# Side chains at the interface of a minibinder and a bacterial transcriptional regulator

The starting design was a 94-residue minibinder set against a transcriptional regulator from Pseudomonadota, possibly a single domain of that protein.

Target sequence: MTNEVVAAHQDAMLKRLARVEGQVRGLQAMIRRGDDCEAIAQQFSASRKALDRAYQQMLMCLVEEAMLDPQQDPAATLERVRAIFTKYS

Starting binder: SYLKNLKNFYDQVEKVLGKKEADDFLSYAQTIYKKRPELIIAALSLMQQFFDKLEEVDEGEDNSEDDKEADEDLKSQITRIAYKFVKSVGKELQ

Predicted starting complex, target first:
Amino acid sequence: MTNEVVAAHQDAMLKRLARVEGQVRGLQAMIRRGDDCEAIAQQFSASRKALDRAYQQMLMCLVEEAMLDPQQDPAATLERVRAIFTKYS
Amino acid sequence: SYLKNLKNFYDQVEKVLGKKEADDFLSYAQTIYKKRPELIIAALSLMQQFFDKLEEVDEGEDNSEDDKEADEDLKSQITRIAYKFVKSVGKELQ
């Protein structure tokens, strides 16, 4: 059902965001301690990648939700997702 | 290129869903290519961009089994959703 598909994506997105939240808190602690800048940069990069994965989860939700609507043009759906991915990635 | 992206996604579908589904994907993709080539080209290009993002590696990444499991789950999810999309469009155009 449409609600079940969206709910599963929402749950997955929230779990990914919870991990990102923890990583950001870890970054704050590293900065307060004066940790090495390269170590901070590495953790920063990991956190950005984790957030990107949550974003990709949301884009997959958009694709799957659009597939459930028989009135949706698949080309328009792909162009919307591609535009969002290109603009904000 | 389209052919490289087609091969990459074929391999991914075979890994996640099996050889029958990978062969079906190829058949549907060929059908779409004949009638709406920009659609299948764009779909495979977008899927490859998603996979490329997931393959980015930093020294601080993937230290946790939860991260590795989550990454594999997302790749499988993308594969299944993209396969369903191609199958649906391919069947519609047959």

All structures and binding outcomes described here were computed by a prediction model, not measured.

The binder sat on the target mainly through helices 3 and 4. Along helix 3, its L39, A43, L46 and F50 covered a largely hydrophobic surface that included target L78, V81 and F85. Along helix 4, its I78, I81 and F85 followed target M60, M67 and P74. The acidic start of helix 4 and the preceding loop faced a basic patch, target R16, R19, K49 and R53.

Each step mutated the parent, meaning the best binder up to that point.

## 1. E61I

Binder E61, in the loop, only grazed target K49. With isoleucine there, predicted binding was essentially unchanged, and the parent stayed. I61 lay against target Q42, but a hydrophobic contact from this loop position apparently added little.

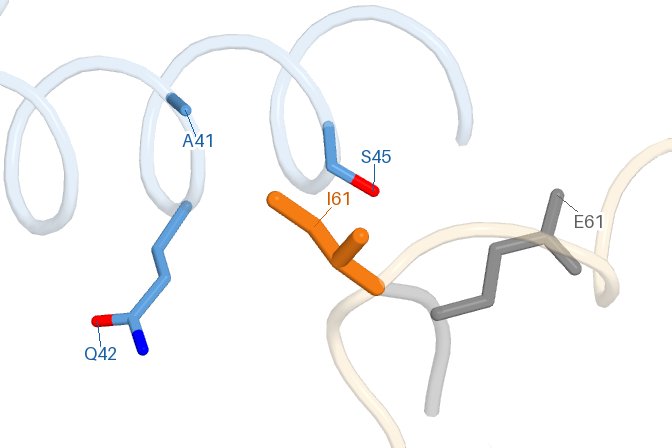
E61I near target A41, Q42 and S45, with the old binder overlaid on the new pose, the old side chain gray, the new one orange and target residues blue. Only one of the repeated predictions is pictured each time, with dashes for its possible hydrogen bonds; a bond that most other predictions lack is treated as absent in the text.

## 2. I81H

On helix 4, binder I81 rested against target M60, V63 and E64. The histidine variant came out behind in the prediction and was dropped. It could not be placed reliably, so its contacts are uncertain; a polar ring probably suited this mostly hydrophobic site poorly.

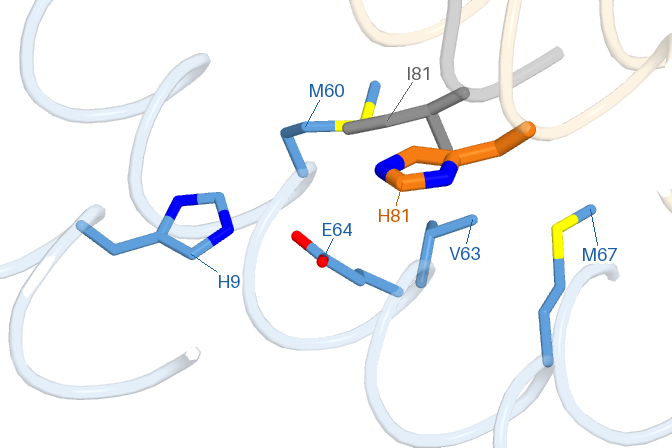
I81H with target M60, V63, E64 and M67.

## 3. I78L

Binder I78, also on helix 4, leaned on target M60. Changing it to leucine greatly improved predicted binding, and this variant became the parent.

The leucine still met target M60. Elsewhere, binder D58 and D67 gained contacts with target R53, while binder K84 lost its salt bridge to target E64. These shifts do not readily explain so large a gain. Leucine favors helices more than β-branched isoleucine does, and its shape may have let helix 4 seat better.

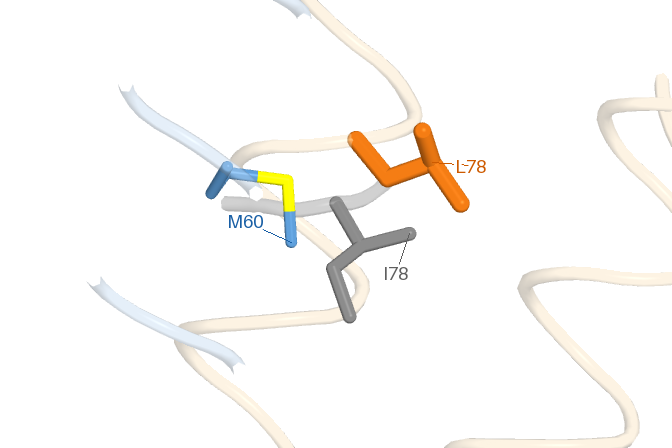
I78L beside target M60.

## 4. L74V

Valine replaced binder L74, which reached from helix 4 to target R16, Q56, Q57 and M60. The predicted effect was about neutral, so leucine stayed. V74 kept only target Q56 and M60, suggesting that the longer reach was dispensable.

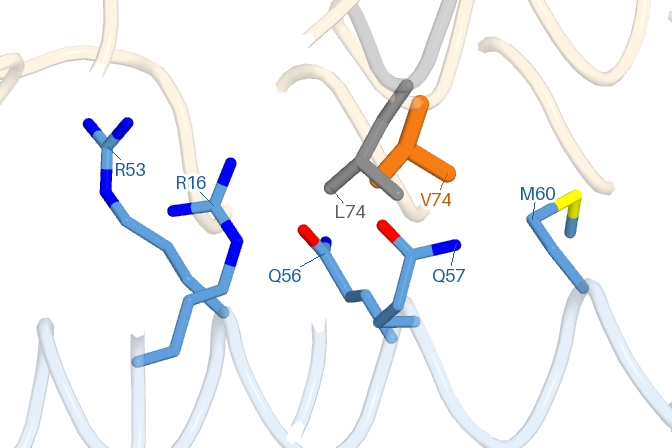
L74V among target R16, Q56, Q57 and M60.

## 5. A70D

Binder A70, on helix 4, made a backbone hydrogen bond with target R16. Aspartate left predicted binding about where it was and was not kept. D70 only brushed target R16 and R53, apparently too loosely to benefit from their opposite charge.

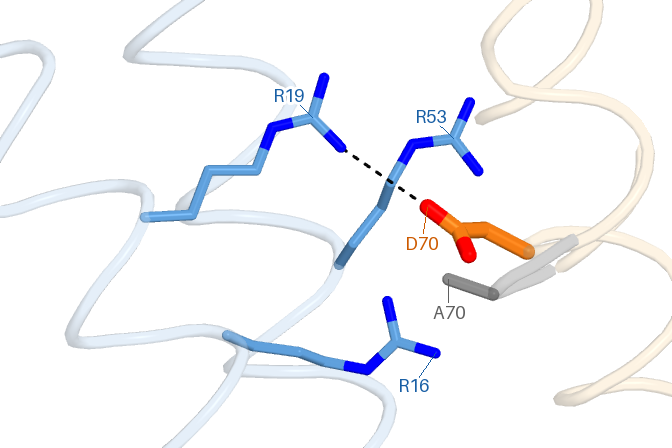
A70D facing target R16, R19 and R53.

## 6. L46F and L74P

This step changed both binder helices. L46, touching target L78 and R82, became phenylalanine, and L74, touching target R16, Q56, Q57 and M60, became proline. Predicted binding was reduced, and the parent stood.

F46 kept the same partners, whereas P74 retained only target Q56, and binder D58 and D71 lost their salt bridges to target R53. Proline lacks the amide hydrogen a helix needs and is the likelier cause, though neither mutation was tested alone.

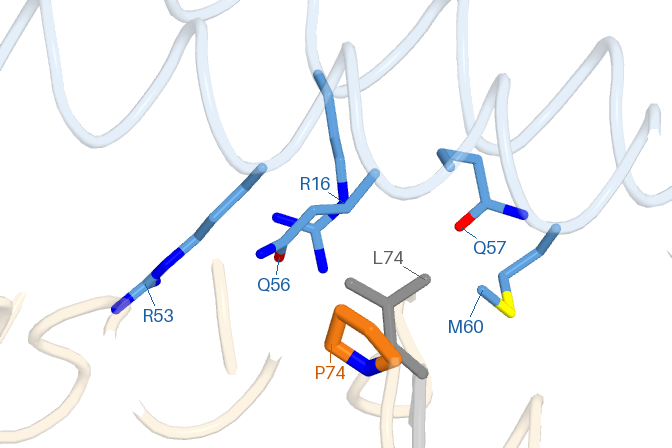
L74P with target R16, R53, Q56, Q57 and M60.

## 7. F85I

Late in helix 4, binder F85 nestled among target M67, P74, T77 and L78. The isoleucine variant came out far behind in the prediction and was discarded. I85 reached only target M67, so a short, branched side chain probably could not fill the space the ring had occupied.

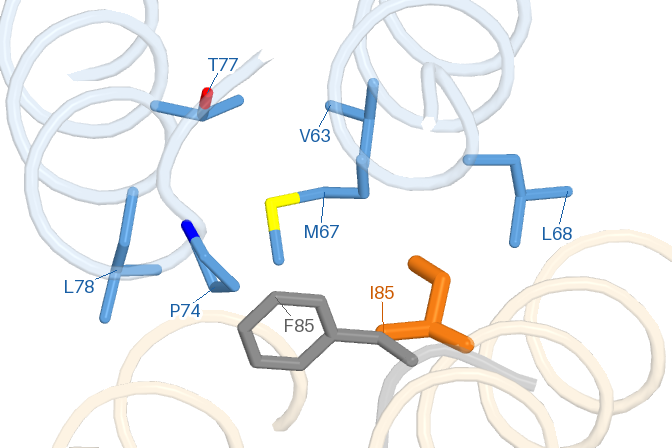
F85I among target M67, P74, T77 and L78.

## 8. E61D

In this parent, binder E61 lay against target K49. Shortening it to aspartate had no appreciable predicted effect, and glutamate remained. D61 made no lasting contact with the target, which suggests that the loop contact was worth little.

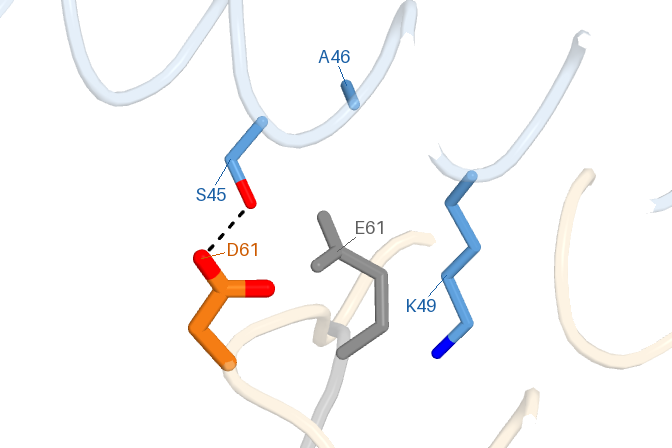
E61D near target S45, A46 and K49.

## 9. S64Q

Binder S64, a loop residue with no regular partner on the target, became glutamine. The variant came out roughly level in the prediction and was not adopted. Q64 found no partner either, presumably why the exchange mattered so little.

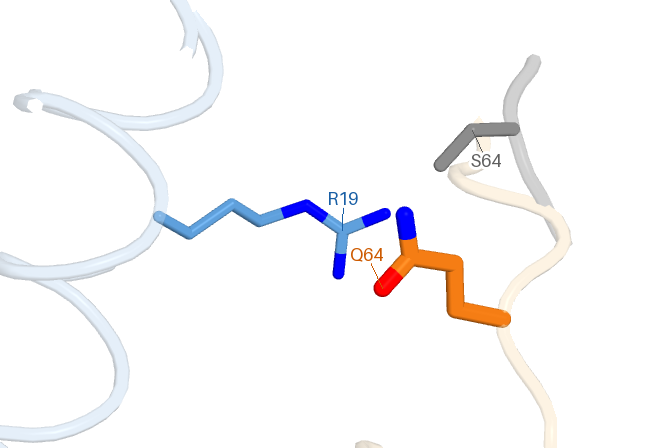
S64Q near target R19, with the old binder overlaid on the new pose.

## 10. L39R and L46E

On helix 3, arginine replaced binder L39, which covered target P74, A75 and L78, and glutamate replaced binder L46, which met target L78 and R82. The predicted effect was strongly negative, and both leucines stayed.

R39 kept only target L78, while E46 touched target F85 and formed a salt bridge with target R82. Placing charges on a hydrophobic surface probably cost more than that bridge returned, although the loss cannot be assigned to either mutation.

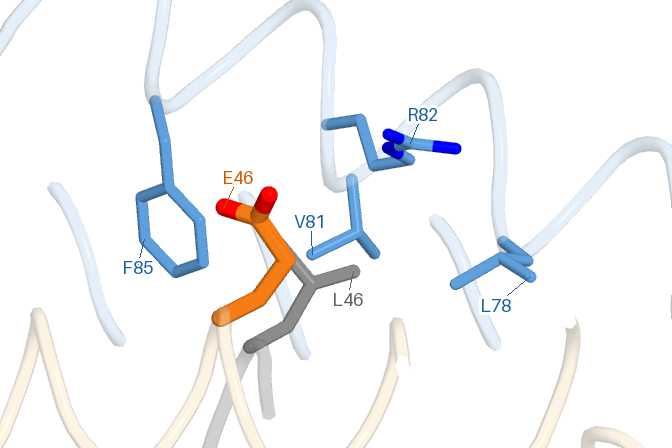
L46E with target L78, V81, R82 and F85.

## 11. V57K

In the loop, binder V57 contacted target D52 and R53. Predicted binding was practically unchanged with lysine, so the parent was retained. K57 merely skimmed target K49. Binder D58 lost its bridge to target R53 as binder D73 gained one to target R16, and these shifts may have offset each other.

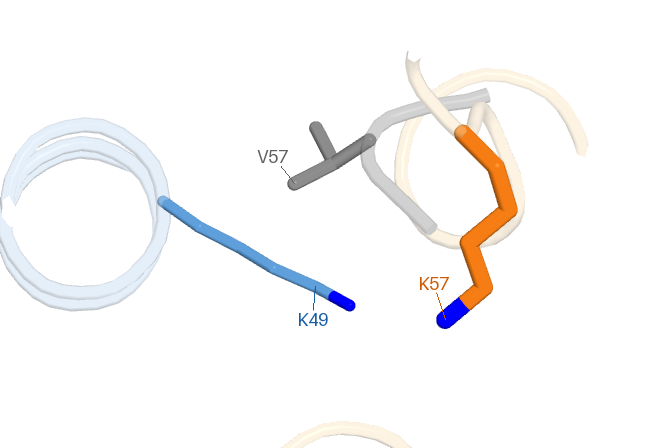
V57K near target K49, with the old binder overlaid on the new pose.

## 12. A42E and D66F

Binder A42, on helix 3, lightly touched target L78 and R82, and binder D66, on helix 4, just reached target R19. Changing them to glutamate and phenylalanine was about neutral in the prediction, and the pair was set aside. E42 lay against target L78 and paired with target R82, while F66 made no persistent contact. Either both mutations mattered little or their effects cancelled.

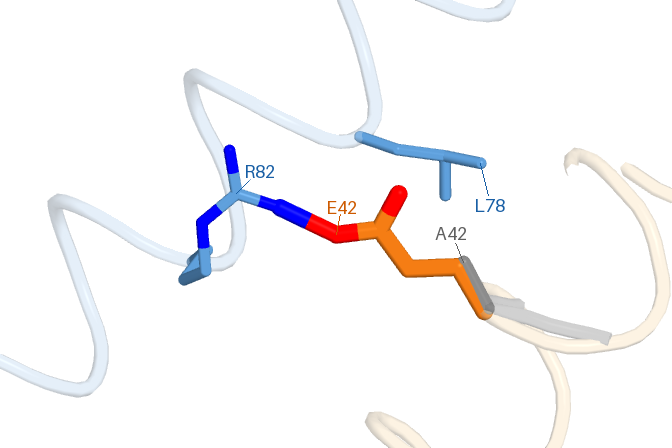
A42E beside target L78 and R82.

## 13. D58G and K84L

Glycine replaced binder D58, a loop residue salt-bridged to target R53, and leucine replaced binder K84, which met target L68 from helix 4. Predicted binding hardly moved, and neither was kept. Both new residues only grazed those partners, so the original contacts seem to have been dispensable, perhaps helped by a new bridge from binder D73 to target R16.

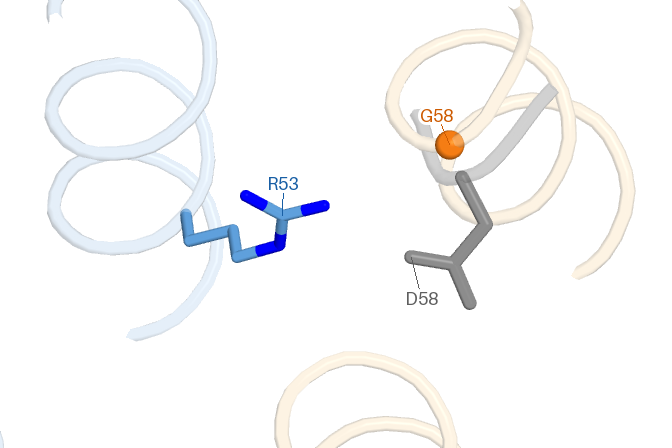
D58G beside target R53.

## 14. F85L

Leucine took the place of binder F85, whose ring contacted target M67, P74, T77 and L78. The predicted effect was negative, so phenylalanine remained. Like isoleucine, L85 held only target M67. The penalty was smaller, but hydrophobic character alone again seemed insufficient without the ring's breadth.

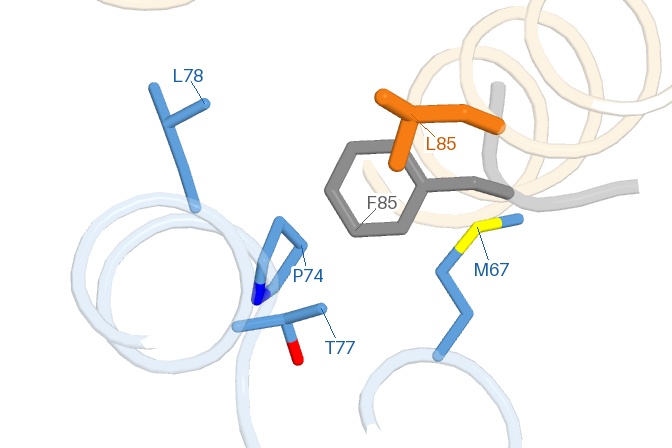
F85L among target M67, P74, T77 and L78.

## 15. A42E and A43W

On helix 3, binder A42, loosely touching target L78 and R82, became glutamate, and binder A43, resting on target L78, became tryptophan. The pair came out ahead in the prediction and joined I78L in the new parent.

E42 again contacted target L78 and bridged to target R82, while W43 spread across target L78 and V81. Fuller coverage of this hydrophobic surface is a plausible reason. Step 12, where A42E brought no net gain, points toward the tryptophan, but D66F confounds that comparison, so the credit stays with the pair.

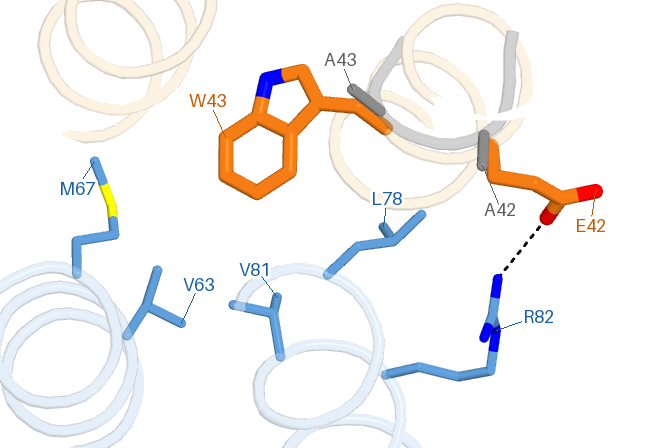
A42E and A43W with target V63, M67, L78, V81 and R82.

## 16. M47D

Binder M47, on helix 3, made only glancing contact with target V81. Aspartate reduced predicted binding and was rejected. D47 had no stable target partner, and binder R36 lost its salt bridge to target D73. The effect may have been indirect, with a short, charged side chain unsettling the helix or the binder's own packing.

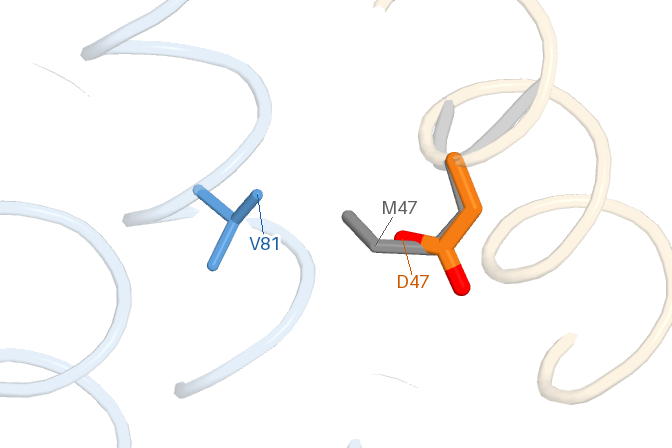
M47D near target V81.

## 17. L39V

Binder L39 now lay against target P74 and L78. With valine, the design came out about even in the prediction, and the parent was kept. V39 preserved the same contacts, so a smaller hydrophobic residue appeared sufficient at this point on helix 3.

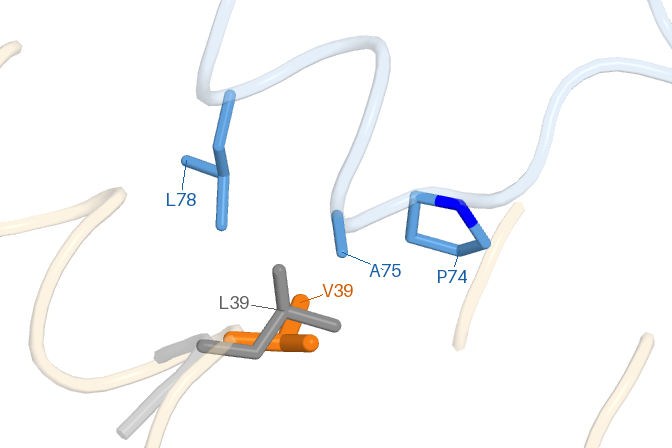
L39V with target P74, A75 and L78.

## 18. D67E and F85M

On helix 4, binder D67, bridged to target R19, became glutamate, and binder F85, here resting on target T77, became methionine. Predicted binding was sharply reduced, and neither mutation was carried forward.

E67 kept the bridge and M85 touched target M67 and T77, so the local contacts do not explain the drop. Farther away, the losses included the bridge from binder R36 to target D73. Removing the ring fits the results of steps 7 and 14, but D67E may also have contributed.

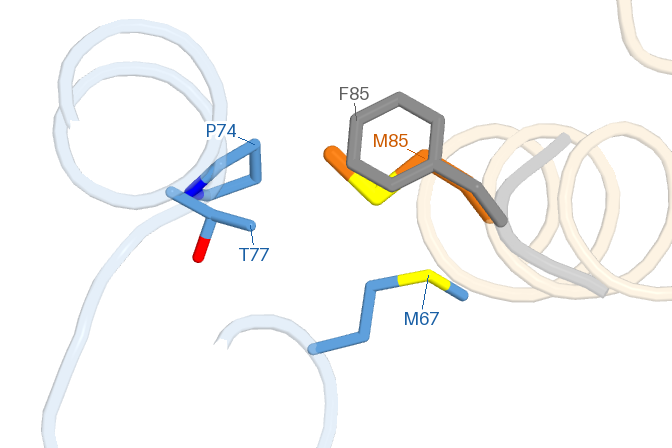
F85M among target M67, P74 and T77.

## 19. D71E

Binder D71, on helix 4, had bridged to target R53 in the starting design but had no consistent contact in this parent. Lengthening it to glutamate improved predicted binding, and the mutation was kept. E71 lay along target R53 and formed a salt bridge with it, probably because the extra methylene brought the carboxylate within reach.

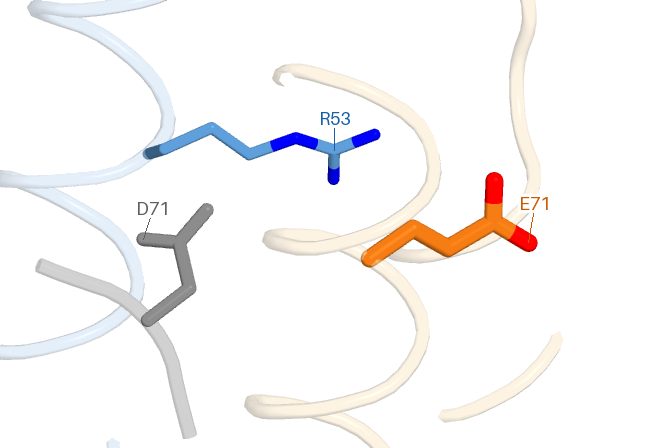
D71E beside target R53, with the old binder overlaid on the new pose.

## The best design and what the target favors

The best design carried A42E, A43W, D71E and I78L. It came out far ahead of the start in the prediction, with a confidently modelled interface.

Final binder: SYLKNLKNFYDQVEKVLGKKEADDFLSYAQTIYKKRPELIIEWLSLMQQFFDKLEEVDEGEDNSEDDKEAEEDLKSQLTRIAYKFVKSVGKELQ

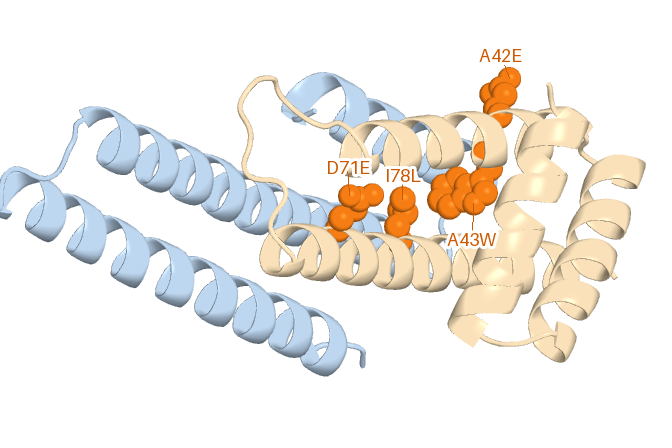
The final complex, with the target pale blue, the binder pale orange and side chains that differ from the start as orange spheres.

The predictions favor closely fitted hydrophobic side chains on helix 4. That means leucine at binder position 78 against target M60, isoleucine rather than histidine at 81, and phenylalanine at 85 against target M67, P74 and T77. Every variant lacking that ring fell behind, whereas binder position 74 accepted leucine or valine.

On helix 3, they favor nonpolar cover for target P74, L78, V81 and F85, supplied by leucine or valine at binder position 39, leucine at 46 and the untested F50. Binder W43 was favored in combination with E42, whose charge met target R82.

At the basic patch, they favor an acid long enough to reach target R53 from binder position 71, while the loop mutations at 57, 58, 61 and 64 made little difference. The changes to avoid are charges at binder positions 39 and 46 together, aspartate at 47 and, probably, proline within helix 4.